The starting design is a 72-residue minibinder set against a bacterial Fe/B12 periplasmic-binding domain-containing protein. Its one strand pairs with a target strand, its first helix lies across exposed aromatic side chains, and its second helix combines hydrophobic packing with salt bridges. All structures and effects on binding here are computed by a prediction model, not measured in a laboratory.

Target: MSLSASLPRRIVCLTEETTEILYLLGEEDRIVGISGFTVRPPRARREKPKVSAFTSAKIERIVALKPDMGLGFSDLQADIAADLIRQGMTVLVFNQRSVDEILSLIRILGGLVGAQVRAESLVSDYSSRIAQCREISSQQLRRPRVYFEEWDDPPISAIDGCPN

Starting binder: VEVIEVKLVIDADDTEEEVEEKQIDALNKVEKKIVEAVSVRFKSPSSSDVEESLSILLSLIRRYLLEKLLQR

This is the structural model for those sequences.
């Protein structure tokens, strides 16, 4: 069984969650580039070069890292994905927007890097923590909300926070 | 209803990098306040325990908020 020979070895993570998941799976050595929005784990910013913002990327810097795969998110990164595809790169673009979908992302990345057992363990751990959070949250009379206030030309916008 | 309010000021003269840094700072402030609120409600002994326990969910929340910021 030759699993490691066919798996991606040089991954560019254009999103913070893909970097975080690969670190949690113990597969961070495959990461050759990260997004500037990366916050977890904190060592990721010290260990991996930043190659992108969220909607823009330094394509030349990415190509110079000789990645065999790029991981992105949604239509917000469609232009980046198109540029990478034109360079001949394999690109996976995800659309997780719910708890179940981010758990599915963990499983998908686990399969991508041959860490399926650890991925299922992570999914089980988070599912348990989510269930505990839902039980405690059901006892609350109020839910937090998030507001962003912009002072330049755009109007003030409001974004609701989601209790776990 | 508890409201988490974070001020984000973007100038017309800001470079793309300056906008990105301000967005990251705003997301970090929101996450910190969420973690603090969760720690109080779940009687957790520290905010770092909450961050470790819920890290992927916090990343989902950050993704959602960033997407909303960019849709303007």
């Amino acid at each position: 069984m030759s699993l490691s020979a066919s798996l991606p070895r040089r991954i560019v993570c254009l999103t913070e969650e893909t970097t975080e998941i690969l670190y949690l799976l113990g597969e961070e050595d495959r990461i050759v580039g990260i997004s500037g929005f990366t916050v977890r784990p904190p060592r990721a910013r010290r260990e991996k070069p930043k190659v992108s913002a969220f909607t823009s990327a330094k394509i030349e810097r990415i190509v110079a890292l000789k990645p065999d795969m790029g991981l992105g998110f949604s239509d917000l990164q469609a232009d980046i994905a198109a540029d990478l595809i034109r360079q001949g790169m394999t690109v996976l673009v995800f659309n997780q927007r719910s708890v179940d979908e981010i758990l599915s992302l963990i499983r998908i990345l686990g399969g991508l890097v041959g860490a399926q057992v650890r991925a299922e363990s992570l999914v089980s751990d988070y599912s348990s923590r989510i269930a505990q959070c839902r039980e405690i949250s059901s006892q609350q009379l109020r839910r937090p909300r998030v507001y962003f206030e912009e002072w330049d030309d755009p109007p003030i916008s409001a974004i609701d926070g989601c209790p776990n | 209803v508890e409201v988490i309010e974070v001020k984000l000021v973007i100038d017309a003269d800001d470079t793309e990098e300056e906008v990105e840094e301000k967005q990251i700072d705003a997301l970090n402030k929101v996450e910190k306040k969420i973690v603090e609120a969760v720690s109080v409600r779940f009687k957790s002994p520290s905010s770092s325990d909450v961050e470790e326990s819920l890290s992927i969910l916090l990343s989902l929340i950050r993704r959602y908020l960033l997407e909303k910021l960019l849709q303007r």

The first mutant, p.Val38Met + p.Phe42Leu + p.Leu57Ile, ranks better and becomes the running best. On the first helix, Leu42 inherits the phenylalanine's contacts with target Cys133 and Ile136, and position 38 still has no steady partner. On the second, Ile57 stays against target Val99 and Ile130. These contacts do not explain the gain.

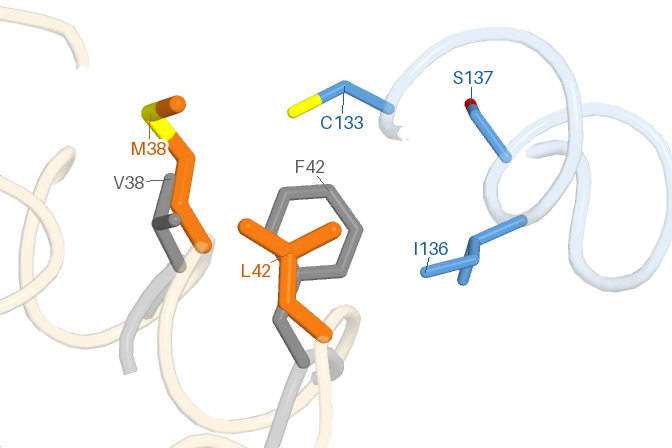
p.Phe42Leu and p.Val38Met near target Cys133 and Ile136, with old side chains gray, new ones orange and target residues blue. Only one of the repeated predictions is pictured each time, with dashes for its possible hydrogen bonds; the text counts only contacts that most of the models share.

With p.Gln23Leu + p.Leu42Glu + p.Leu60Ser + p.Leu69Arg, the design ranks far worse and has no reliable placement. The leucines had covered target Cys133 and Ile136, the Gln96 to Ile102 stretch, and Phe148, respectively. Polar replacements plausibly suit these patches poorly, although Gln23, against target Phe37, changes too.

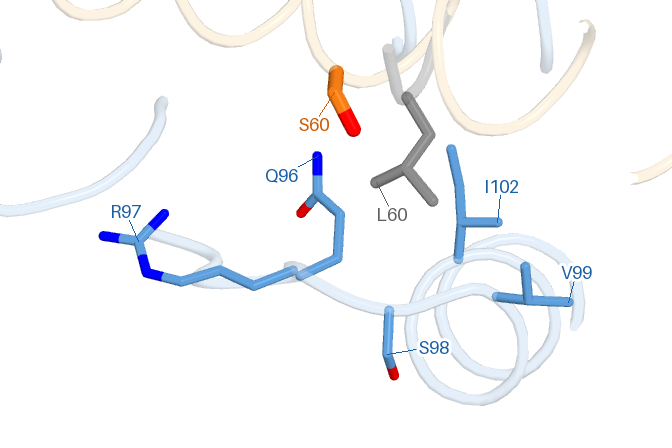
p.Leu60Ser, overlaid on the earlier pose, beside target Arg97, Val99 and Ile102.

The strand mutation p.Leu8Ile leaves the ranking essentially unchanged and is not kept. The backbone hydrogen bond to target Glu149 survives, and added packing on target Glu150 brings no evident benefit.

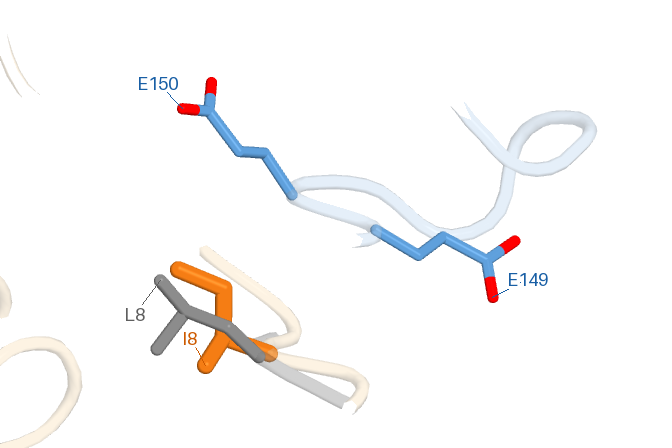
p.Leu8Ile beside target Glu149 and Glu150.

p.Leu54Phe is predicted to bind more tightly and is carried forward. Early in the second helix, both side chains touch target Arg129 and Cys133, but the ring probably offers a broader face to the arginine and the sulfur.

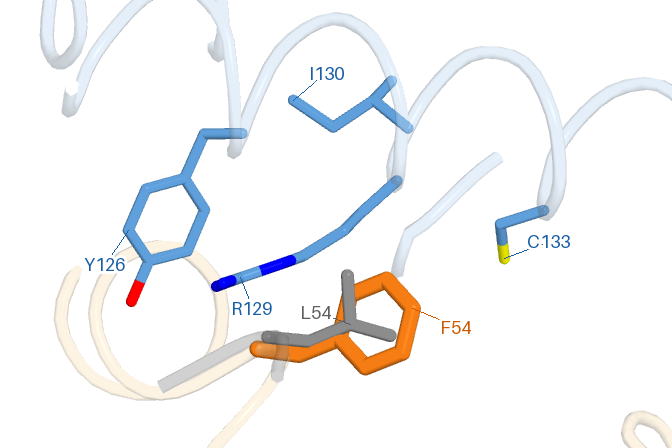
p.Leu54Phe with target Arg129 and Cys133.

For p.Arg41Ala + p.Leu65Gly + p.Arg72Gln the ranking holds level, and the running best stands. The binder gives up a hydrogen bond to target Gln140, packing on Val146 and its terminal salt bridge to Glu150. These may be dispensable, or offset by small gains elsewhere.

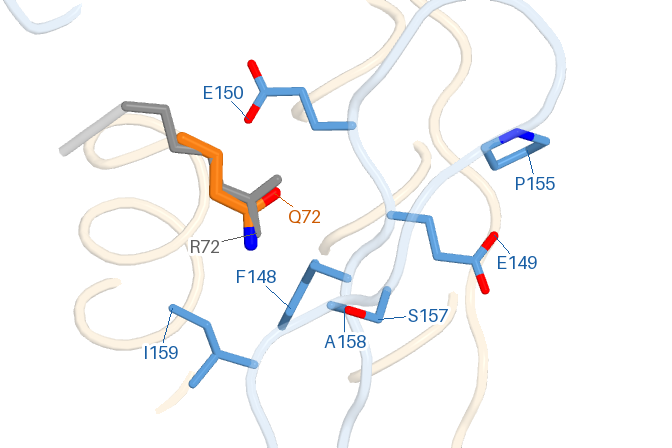
p.Arg72Gln near target Glu150.

The modelled interface deteriorates with p.Leu60Arg + p.Glu67Asp + p.Arg72Ala, which is dropped. Arg60 finds a salt bridge to target Glu17 but loses the leucine's packing on Arg97, Ser98 and Val99. The shorter Asp67 no longer pairs with target Arg97, and Ala72 leaves target Glu150. The new charge pair apparently cannot repay the combined losses.

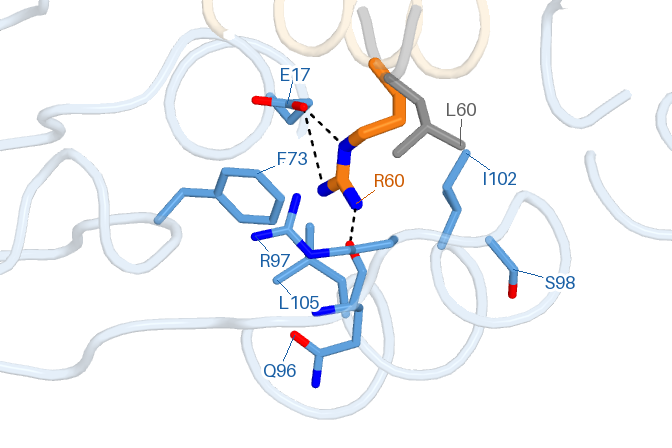
p.Leu60Arg among target Glu17, Phe73, Gln96 and Ile102.

p.Leu70Ile makes no appreciable difference and is set aside. Near the second helix's end, either isomer covers target Phe54, with isoleucine also reaching Thr55.

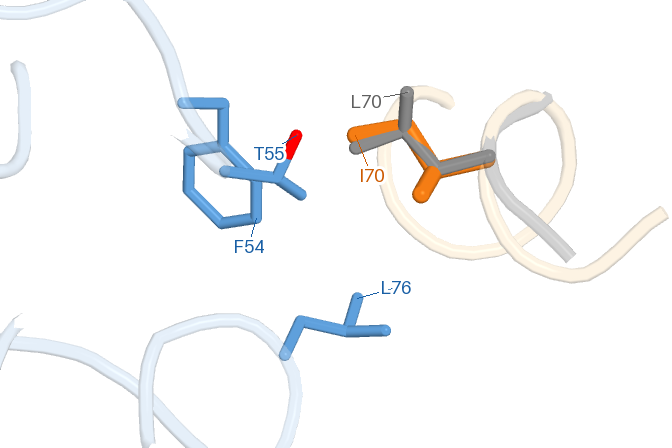
p.Leu70Ile beside target Phe54 and Thr55.

The mutant p.Ile24Arg + p.Glu31Asp + p.Glu52Gly ranks worse and is discarded. Arg24 still lies on target Phe37 but brings positive charge near target Arg45, and the binder's neighbouring Glu20 loses its packing and salt bridge. Asp31 keeps its pairing with target Arg40 and position 52 remains marginal, so the arginine is the likeliest cause.

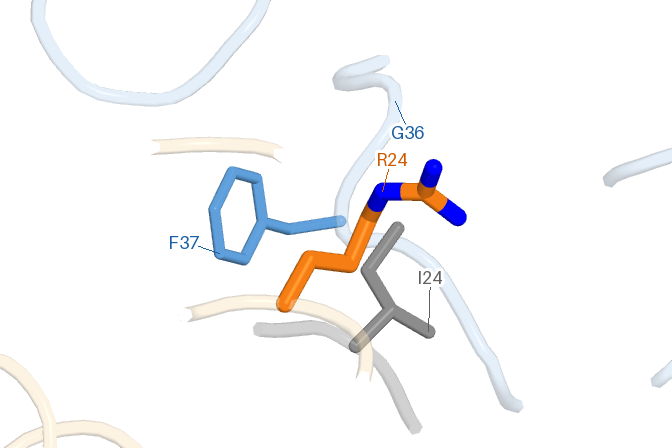
p.Ile24Arg beside target Gly36 and Phe37.

Weaker binding is predicted for p.Glu2Thr + p.Ile4Val + p.Val6Ile + p.Arg72Glu, so the running best stays. The strand actually gains backbone hydrogen bonds to target Arg145, Tyr147 and Glu149. Glu72, however, faces target Glu150 with like charge, and repulsion may cost more than simply removing the salt bridge did.

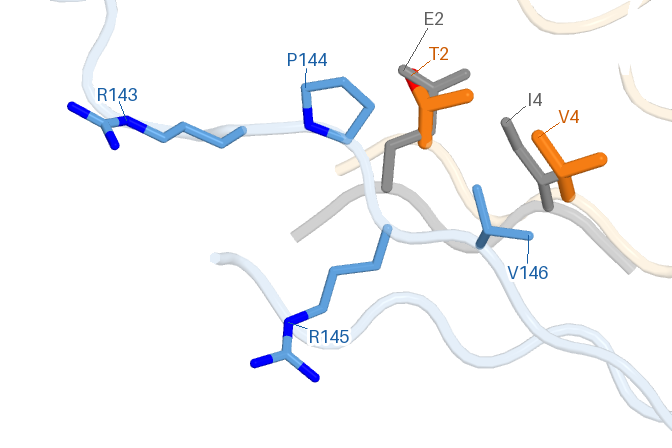
p.Ile4Val and p.Glu2Thr along target Arg143 to Val146.

p.Ile10Val + p.Glu20Ala + p.Glu31Asp + p.Leu69Phe ranks far worse, and the model cannot dock it convincingly. Binder Glu20 had packed on target Phe37 and Ala53 and paired with Lys50, which alanine is probably too short to replace. Position 10 had no steady contact, but changes facing target Arg40 and Phe148 could contribute.

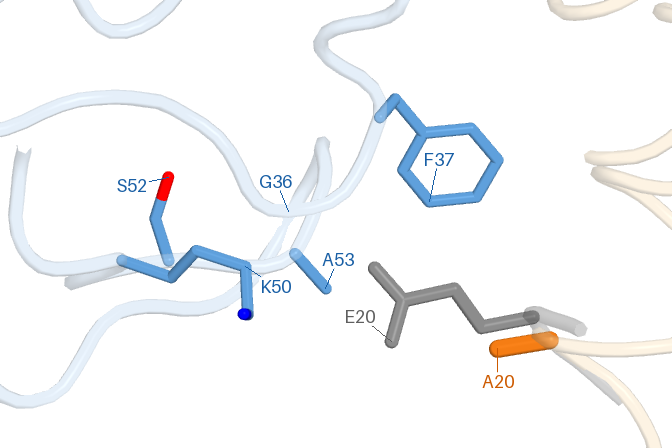
p.Glu20Ala near target Phe37, Lys50 and Ala53.

Alone, p.Arg41Ala ranks about the same and is not adopted. The first helix loses its hydrogen bond and packing with target Gln140, which therefore seem to contribute little.

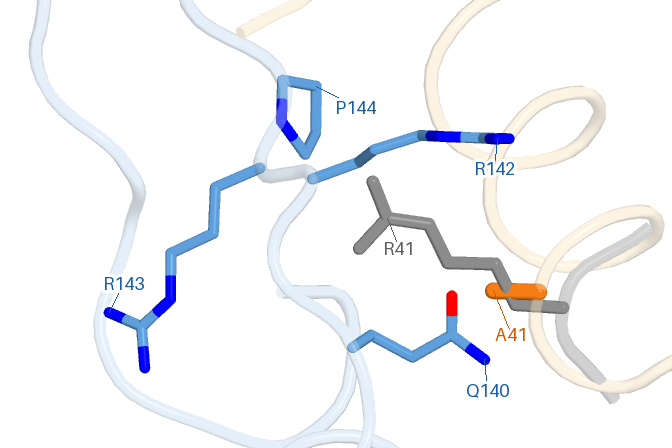
p.Arg41Ala near target Gln140.

With p.Ala37Arg + p.Ile56Leu + p.Ser59Thr + p.Lys68Gln the modelled interface improves, giving a new running best. Leu56 fills the same pocket of target Ile21, Leu24, Ile102, Ile106 and Tyr126, adding a backbone hydrogen bond to target Glu20. Thr59 retains serine's hydrogen bonds to target Glu20 and Arg40 while adding packing on Glu16 and Glu17. Gln68 reaches target Ile156 and Arg37 only grazes Pro144. Credit cannot be divided among them.

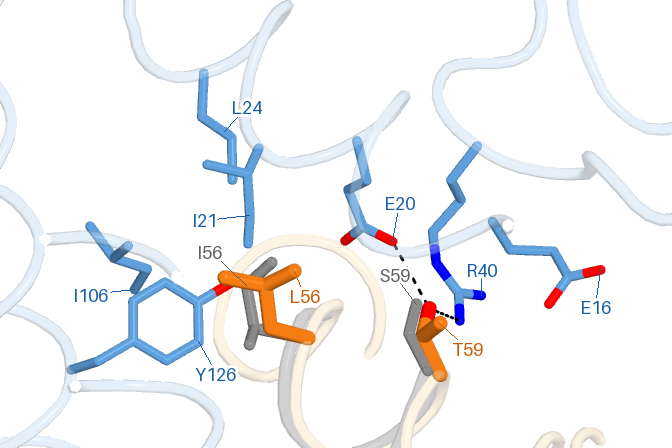
p.Ile56Leu and p.Ser59Thr with target Glu20, Leu24, Arg40 and Tyr126.

p.Leu60Phe ranks better and is retained. The ring keeps the contacts with target Arg97, Ser98, Val99 and Ile102 and extends to Gln96, suggesting that this site rewards a larger nonpolar side chain.

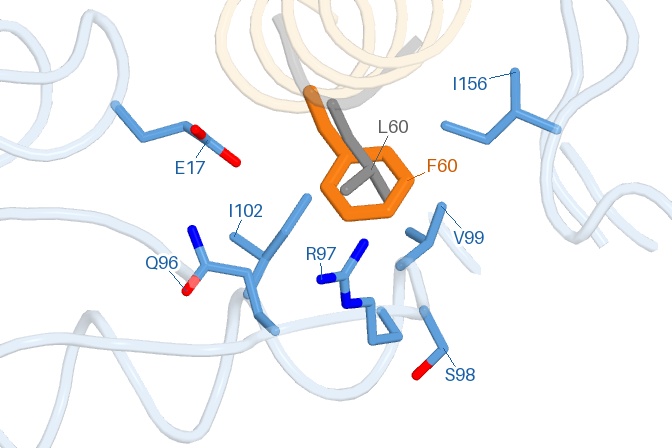
p.Leu60Phe against target Gln96 to Val99 and Ile102.

The ranking hardly moves with p.Glu67His, so the glutamate stays. Histidine remains on target Leu76 and trades the salt bridge to Arg97 for a hydrogen bond to Ser74, apparently an even exchange.

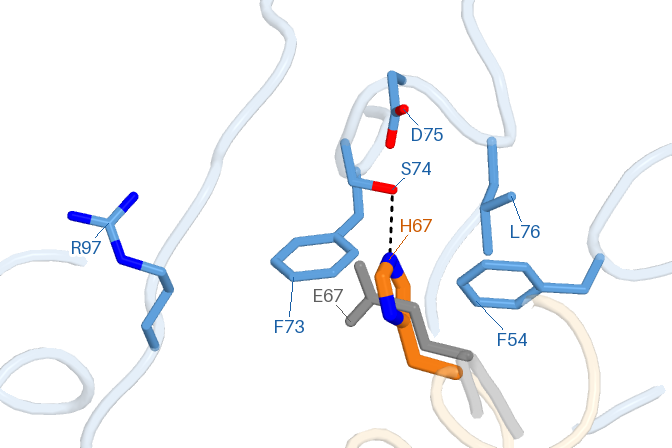
p.Glu67His among target Phe73, Ser74, Leu76 and Arg97.

p.Ile34Ala + p.Phe60Val + p.Arg62Ile is predicted to bind far more weakly, with no trustworthy pose. Valine probably underfills the site around target Val99 and fits a helix less well, while Ile62 cannot form the salt bridge to target Glu16. Ile34 had no steady target contact but might support the binder's fold.

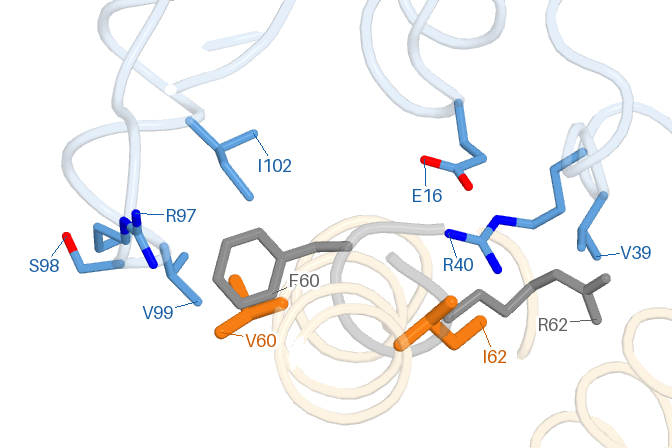
p.Phe60Val and p.Arg62Ile near target Glu16, Val39, Val99 and Ile102.

The mutant p.Val3Pro + p.Glu20Ile + p.Tyr64Lys ranks better and takes over as the running best. Just ahead of the strand, Pro3 packs on target Arg145 and Tyr147, where valine hardly made contact. Ile20 gives up the salt bridge to target Lys50 but still covers Phe37 and Ala53, so bulk may matter more there than charge. The gain comes despite Lys64, in place of a noncontacting tyrosine, approaching target Arg97.

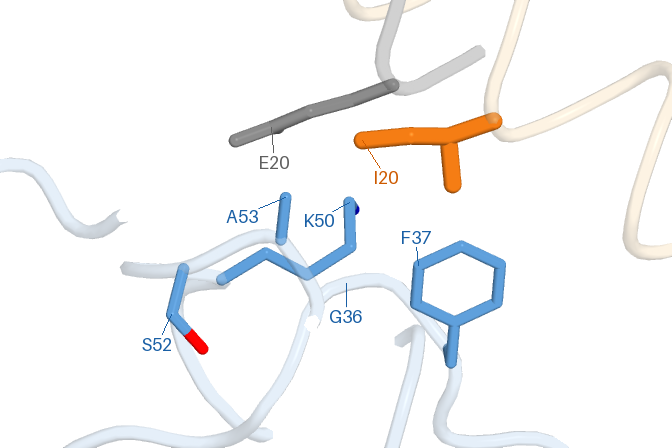
p.Glu20Ile near target Phe37, Lys50 and Ala53.

Under p.Phe54Ile the modelled interface deteriorates, and the phenylalanine is kept. The ring had rested on target Arg129, Gln132 and Cys133, whereas isoleucine only brushes Tyr126 and Cys133. Binder Ile57 loses packing too. As with leucine earlier, an aliphatic side chain seems to cover this surface less well.

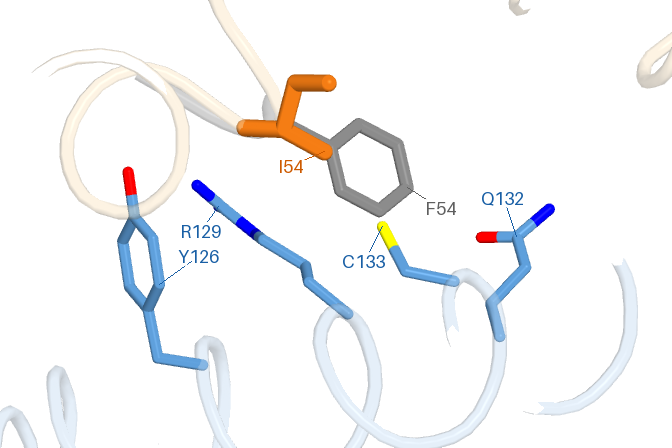
p.Phe54Ile with target Tyr126, Arg129, Gln132 and Cys133.

p.Met38Phe + p.Leu56Ile + p.Arg63Trp + p.Arg72Gln ranks far worse and is rejected. The pose shifts, and Trp63 lacks the arginine's salt bridge to target Glu17 and hydrogen bond to the Gln96 backbone. Ile56 slips off target Ile102 and Ile106, Phe38 leaves Leu141, and Gln72 leaves Glu150. Since Ile56 and Gln72 were tolerated earlier, the bulky tryptophan is a reasonable but unproven suspect.

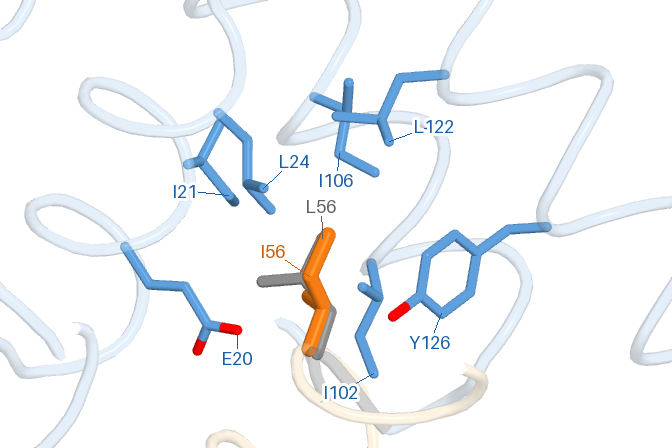
p.Leu56Ile among target Leu24, Ile102, Ile106, Leu122 and Tyr126.

p.Ser55Tyr is predicted to bind more weakly and is not taken up. Serine's small hydroxyl-bearing side chain hydrogen bonds to target Glu20 and Tyr126. Tyrosine keeps the backbone bonds and packs on target Leu24, but loses those side-chain bonds and seems to unsettle binder Leu56 and Arg63.

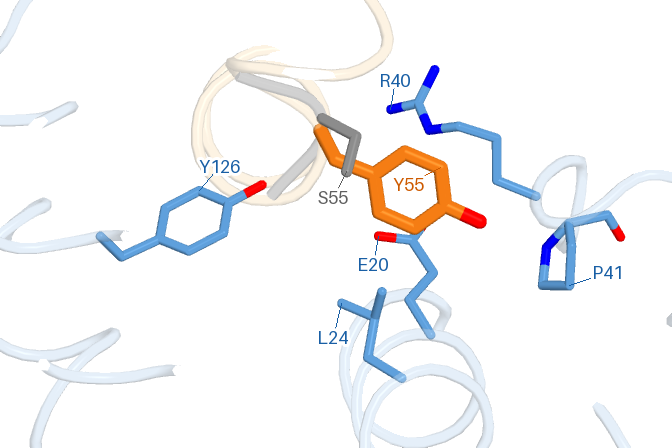
p.Ser55Tyr among target Glu20, Leu24, Arg40 and Tyr126.

The best design overall is the one completed by p.Val3Pro + p.Glu20Ile + p.Tyr64Lys. It ranks far better than the start, with a confidently predicted interface.

Final binder: VEPIEVKLVIDADDTEEEVIEKQIDALNKVEKKIVERMSVRLKSPSSSDVEESFSLILTFIRRKLLEQLLQR

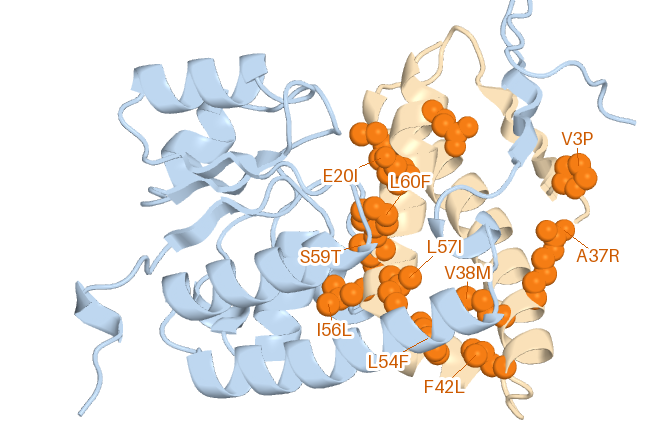
The final complex, target pale blue and binder pale orange, with side chains that differ from the start as orange spheres.

The predictions favor a binder anchored by its second helix. The clearest preferences, each seen in single mutants, are phenylalanine at 54 against target Arg129 and Cys133, phenylalanine at 60 against Val99 and Ile102, and serine rather than tyrosine at 55, bonding to target Glu20 and Tyr126. Combined mutants support leucine at 56 in the hydrophobic pocket, threonine at 59, and arginine at 63 facing target Glu17. Around this core, the model favors nonpolar bulk at binder positions 20 and 24 over target Phe37, with the strand paired along target Arg145 to Glu149. Positions 8, 41, 67 and 70 tolerate the replacements tried. The changes to avoid are an aliphatic side chain at 54, a bulky one at 55 and, less certainly, a small or charged one at 60, or like charge facing target Arg45 or Glu150.